# Refining a minibinder against a SatD family protein

The target was a SatD family protein from Ignavibacteria, possibly a single domain of it. Its site comprised a set of β-strands and the neighboring helices and loops. The starting design, a 63-residue minibinder, laid its first strand between target strands, with two helices nearby.

Target sequence: MPQRARVQKQFQRAIDAVNKEYKGSISSKFVLTLGDEFQGLLSSPSESFRLVRHFQDLMEDVPFAFGIGVGPLATLLNPREALGMDGECFHRARAALLIAKRQHREIVYDFDSPALSLINAFVGLMDALWGKLTPRQQRIAQLSKISTQEDVAKKLKITQQAVSKVHSSTGIKRLQEAESTLRKYLESIQP

Starting binder: MVAISIGLRYDGPGDEEDLEEHIAIRRRLRAVDERLDGDSDAPREQREDMEEYFAFLERRARK

Predicted complex (target, then binder):
């Protein structure tokens, strides 16, 4: 039971960090629901990919899947936690999570658009390329979103040359460009 | 509104062994990364661990 208690603390710390980091985007805070699942509500899908990738980074070696659903809310908004609310966005998020698990994908979207299958194919390719990175390469990619290569090297206690080599020898730059493009498209979706 | 549902990748009946194997392999990959003081070449050990990880993912995907 001590390992299970440690994992529960790691889950709670990750949720607290995400709720703090994405406060400007969150309409109802992420909370643990039944069955070791987490649920939260955003006002826009634009930060959703970055948010879920950040959550997975915080959980390190424990693998998760993510379902992201866009649609109307059928109940009153509860800003403090995403419990007791209902609506098409929640139904779509749950359905997308199931698809992600069944199809062995990390991140699946569900929104009412002719572009949905294209976007999920795009995200699927991003997930495939991401999955070929080592844990260090993934960490370098995440830190590089907010830090220079020198600062990343310092934080990880490796040389800047090693950081630069990771960027030049992997698809991290293309992944970052793909993520930026996805974010811009998601900004256009009516929440 | 946008809802996000988050769950363990392996949470079905009979999935606990796969979950533990995934975690164990990932932890081993991370431990090798931490032993490397700068990375000009992937060591043989890291390459073998990545191959094991991909083989595990392929086996899991066939279920």

All structures and outcomes came from computer modelling, and none were measured. Each candidate was built on the best design so far and compared with it.

## 1. Binder position 46

The first substitution was Q to N at position 46, in the second helix, where Q46 rested against target T134. The ranking was essentially unchanged. The shorter N46 lost that contact, which apparently mattered little.

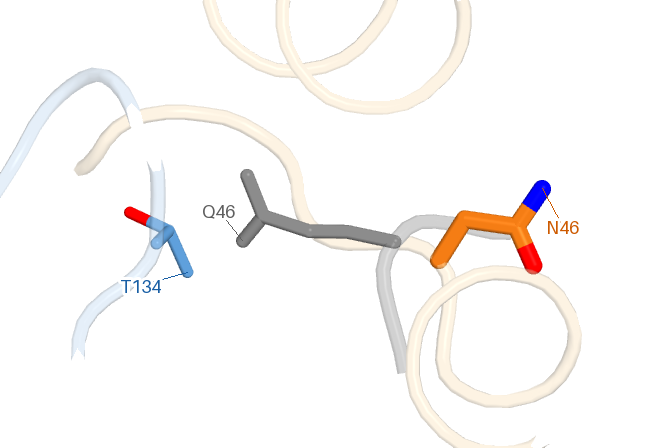
Q to N at position 46 near target T134, with the old side chain gray, the new one orange and target residues blue. Here and below, any dashes link polar atoms that lie close in one sampled model; the discussion ignores those that don't recur across predictions.

## 2. Binder position 26

In the first helix, R26 lay against target D61 and hydrogen-bonded to target Q138. Changing R to Y at position 26 gave a candidate that ranked worse. Y26 found no lasting partner, the binder shifted, and its R9 lost a hydrogen bond to the backbone of target F64. The rigid ring probably could not reproduce arginine's polar contact.

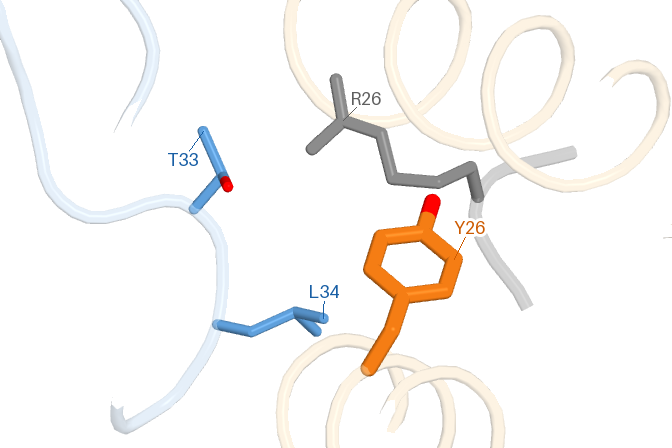
R to Y at position 26, with the old binder overlaid on the new pose and target T33 and L34 shown.

## 3. Binder position 39

Next came D to K at position 39, a loop residue that only grazed target A162 and K165. It made no real difference. K39 had no persistent contact, so the site was likely too peripheral for charge to matter.

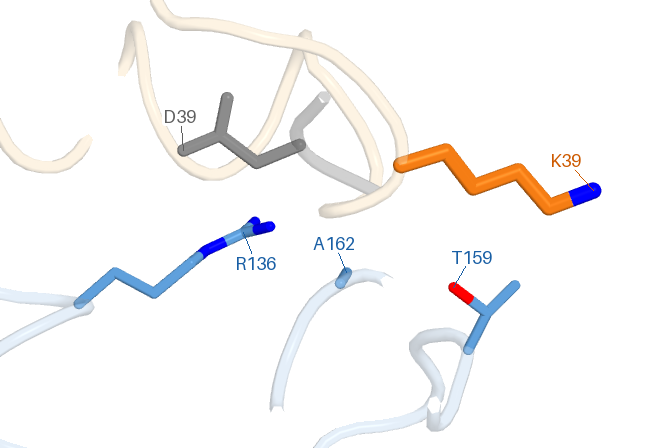
D to K at position 39, with target R136, T159 and A162.

## 4. Binder position 26

This candidate changed R to L at position 26, replacing the arginine that met target D61 and Q138. It ranked far worse. L26 did not engage the target, the binder again moved, and its R9 and Y10 lost contacts with target F64 and P63, respectively. Leucine's side chain cannot hydrogen-bond, which plausibly left this polar patch without an anchor.

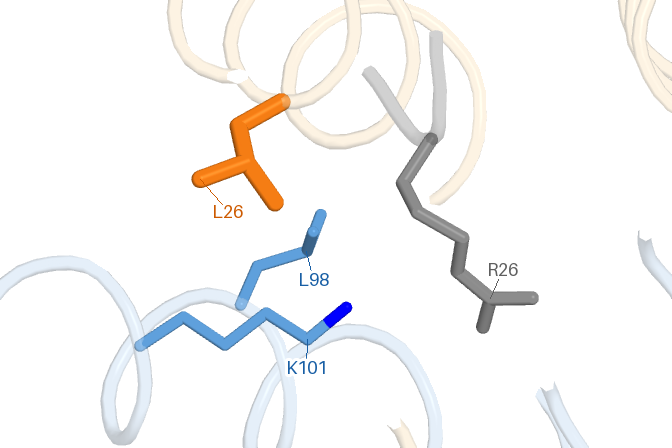
R to L at position 26, with the old binder overlaid on the new pose and target L98 and K101 shown.

## 5. Binder position 45

E45, in the second helix, had no consistent contact with the target. With E to L at position 45, the candidate ranked better and became the best design so far. L45 leaned on target T134, while binder S5 gained a contact with target R94. A nonpolar side chain may have suited threonine's methyl group, and leucine also favors helices.

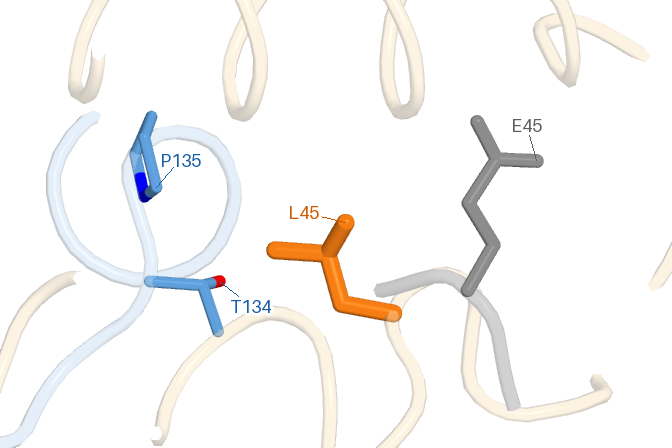
E to L at position 45, with the old binder overlaid on the new pose and target T134 and P135 shown.

## 6. Binder position 6

The strand residue I6 sat among target F30, F55, F64 and F66, with backbone pairing to F38. Substituting I to P at position 6 made the design rank worse. P6 kept a backbone bond to F38 and touched F11, F38 and F66, but lost F30, F55 and F64. Proline probably filled this aromatic pocket poorly, and its missing amide hydrogen suits strands badly.

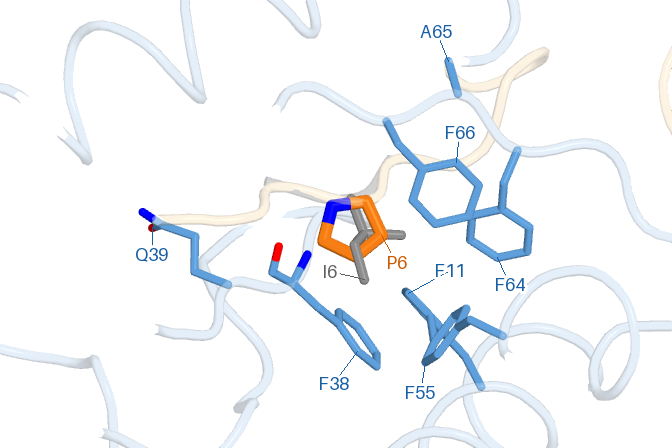
I to P at position 6, among target F11, F38, F55, F64 and F66.

## 7. Binder position 26

Here the substitution was R to H at position 26, again removing the arginine beside target D61 and Q138. The ranking held level. H26 hydrogen-bonded to D61 and touched P135. Taken with tyrosine and leucine, this suggested that the position needed a well-placed hydrogen bond to the target, which arginine and histidine both supplied.

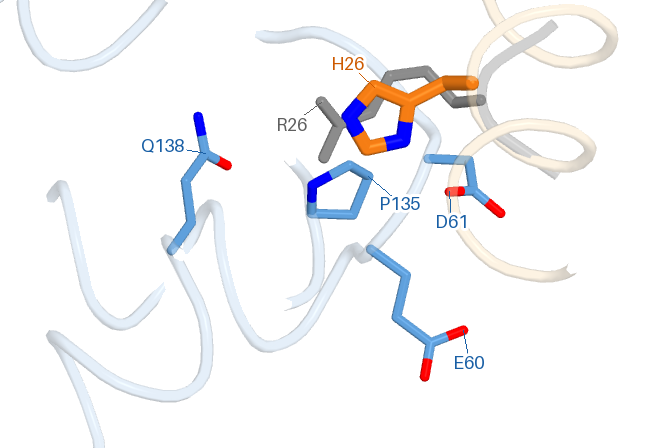
R to H at position 26, with target E60, D61, P135 and Q138.

## 8. Binder position 49

This candidate changed D to I at position 49, a second-helix residue with no regular target partner. It ranked better and was carried forward together with L45. I49 also stayed clear of the target, and binder S5 lost its contact with target R94, so the contacts did not explain the gain. Removing aspartate, a poor helix former, may have steadied the binder.

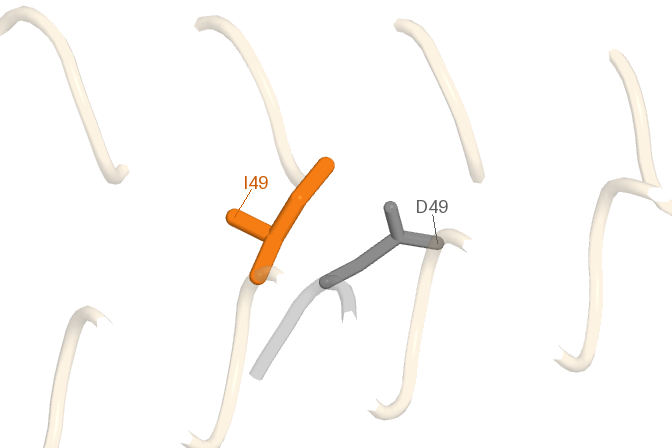
D to I at position 49, with no target residue near enough to draw.

## 9. Binder position 16

E16, in the first helix, brushed target M1 and R4. After E to D at position 16, the design ranked much as before. D16 formed a salt bridge with R4, but such pairs often add little when they compete with water.

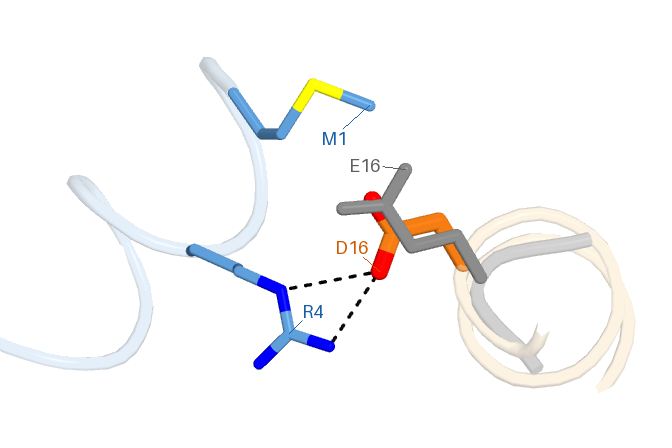
E to D at position 16, beside target M1 and R4.

## 10. Binder position 33

In the first helix, D33 lay against target R136 and hydrogen-bonded with it. Changing D to A at position 33 had no clear effect. A33 still touched R136 and kept a hydrogen bond through its own backbone, so the carboxylate seemed dispensable.

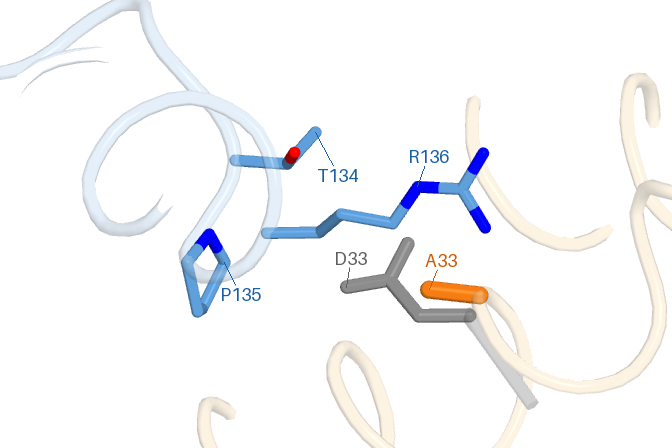
D to A at position 33, with target T134, P135 and R136.

## 11. Binder position 53

The next substitution was Y to D at position 53, where the second-helix tyrosine only skimmed target G131. The candidate ranked far worse. D53 did not contact the target, and binder F54 came away from target K132. These changes seemed small for such a drop. The ring may have supported the binder's own packing, which a short, charged side chain could not do.

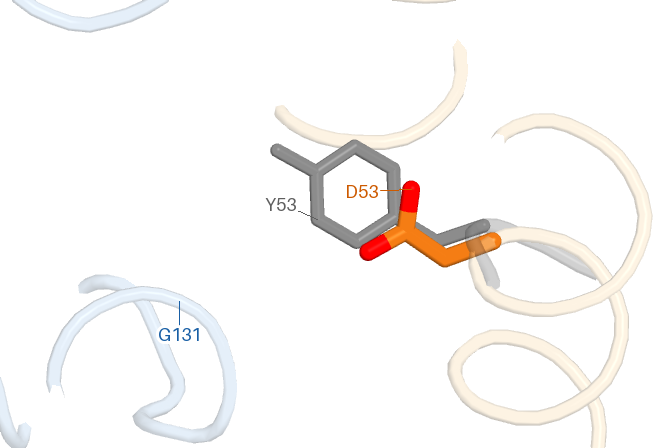
Y to D at position 53, near target G131.

## 12. Binder position 60

Late in the second helix, R60 made glancing contact with target H104. R to H at position 60 left the ranking where it was. H60 met H104 just as lightly, so neither side chain appeared to contribute much.

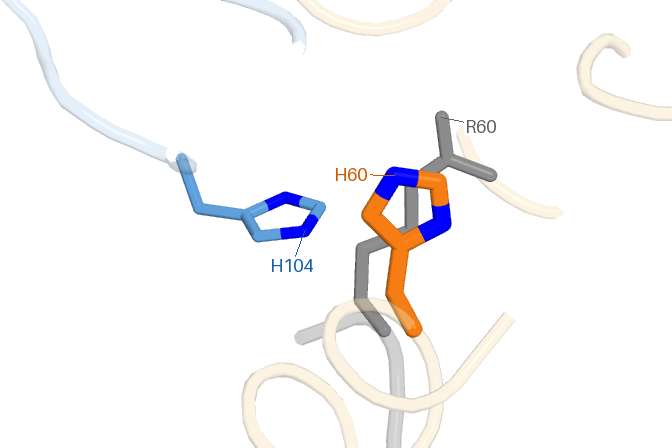
R to H at position 60, near target H104.

## 13. Binder position 34

This candidate changed E to I at position 34, a first-helix residue just within reach of target R136. It ranked neither better nor worse. I34 remained marginal, and although binder L36 gained a contact with R136, this edge seemed indifferent to the swap.

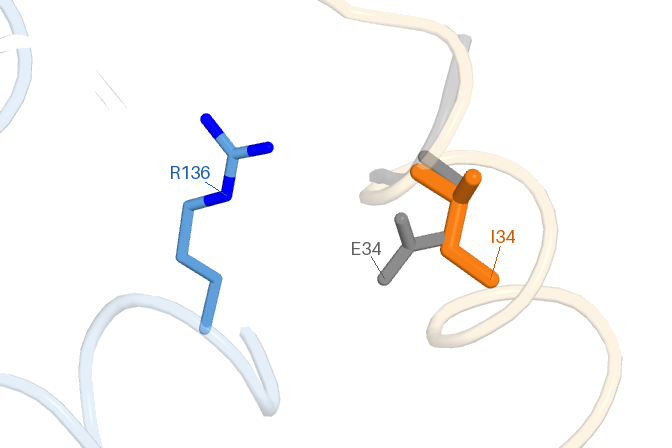
E to I at position 34, near target R136.

## 14. Binder position 33

D to E at position 33 lengthened the acid that touched and hydrogen-bonded with target R136. The result was effectively a tie. E33 kept those interactions and reached target P135, while binder Q46 lost target T134. As with alanine, the backbone bond survived, which probably explained the tolerance.

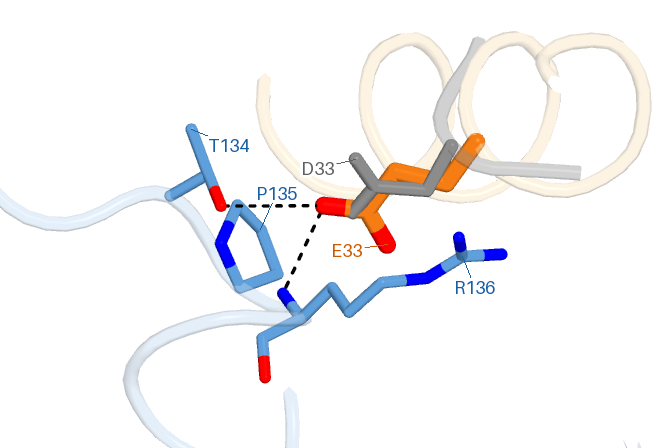
D to E at position 33, with target T134, P135 and R136.

## 15. Binder position 23

I23, in the first helix, rested on target D61 and V62. With I to K at position 23, the ranking hardly moved. K23 touched the same residues, its long carbon chain presumably standing in for isoleucine.

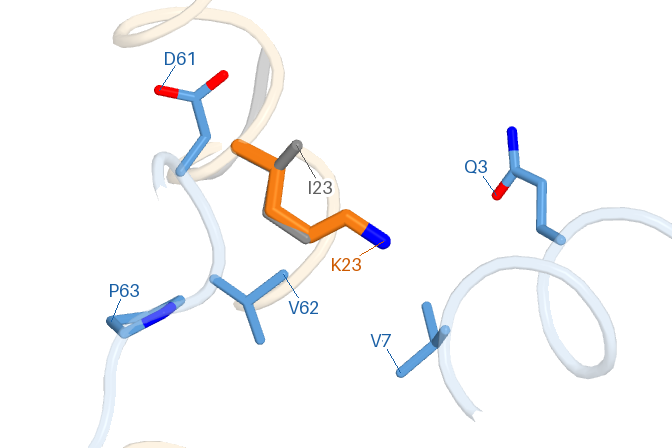
I to K at position 23, with target D61, V62 and P63.

## 16. Binder position 3

The strand residue A3 paired its backbone with target G69 and touched target C89 and F90. A to G at position 3 gave a comparable ranking. G3 lost the side-chain contacts but kept the pairing, which likely mattered more.

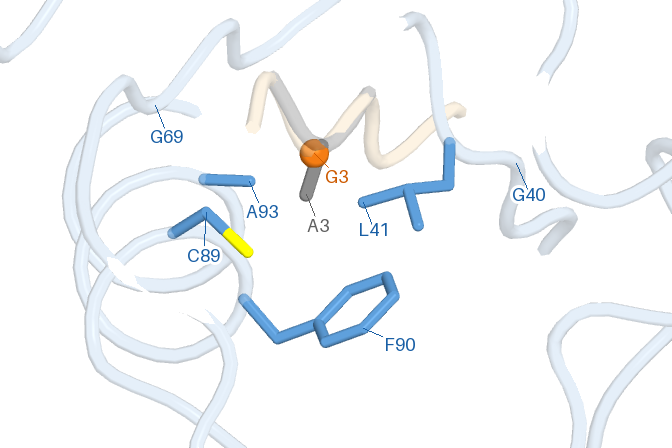
A to G at position 3, with target G69, C89 and F90.

## 17. Binder position 8

This substitution was L to I at position 8, where the strand leucine lay against target F64. No meaningful change in ranking followed. I8 kept F64 and added target F11 and V62, suggesting that either aliphatic shape fitted.

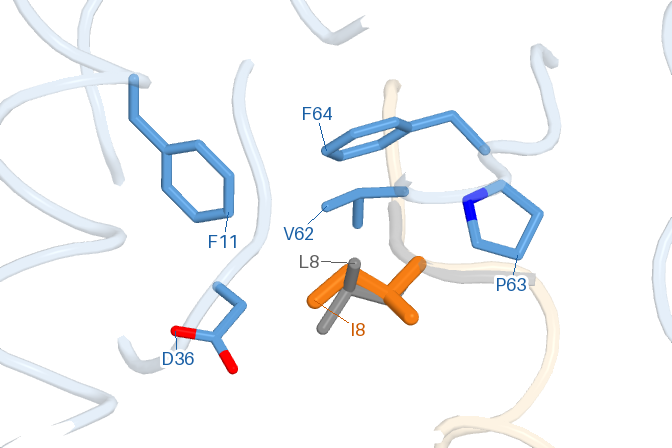
L to I at position 8, with target F11, V62 and F64.

## The resulting design

The best design overall was candidate 8, carrying E to L at position 45 and D to I at position 49. It ranked far better than the start, and its interface was predicted with confidence. Neither new side chain held a stable target contact in the final model, so both may have helped indirectly.

Final binder: MVAISIGLRYDGPGDEEDLEEHIAIRRRLRAVDERLDGDSDAPRLQREIMEEYFAFLERRARK

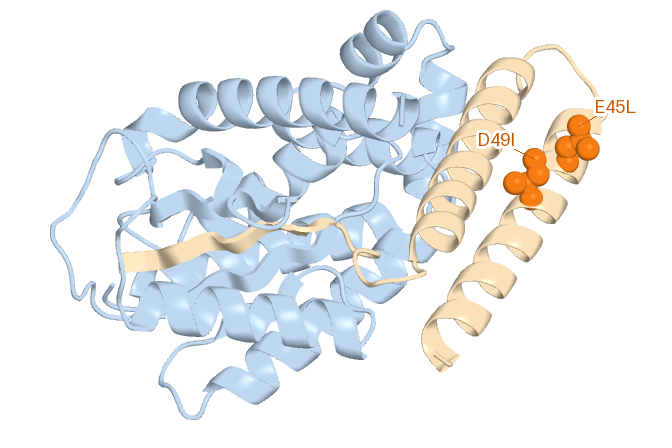
The final complex, with the target pale blue, the binder pale orange and the substituted side chains as orange spheres.

## What this target wanted

The predictions favored a strand, binder residues 1 to 9, whose backbone paired with target F38 to L42 on one side and P63 to G71 on the other. Binder V2, I4, I6 and L8 supplied aliphatic side chains to a hydrophobic surface, although only the last two were varied. Position 3 accepted alanine or glycine.

In the helices, the predictions favored arginine or histidine at binder position 26, hydrogen-bonding to target Q138 or D61. They also favored leucine at 45 and isoleucine at 49 over the original acids, and keeping tyrosine at 53. Binder positions 16, 23, 33, 34, 39, 46 and 60 tolerated the substitutions tried, and extra contacts there brought no clear predicted gain.

The choices to avoid, according to the modelling, were proline at binder position 6, tyrosine or leucine at 26, and aspartate at 53.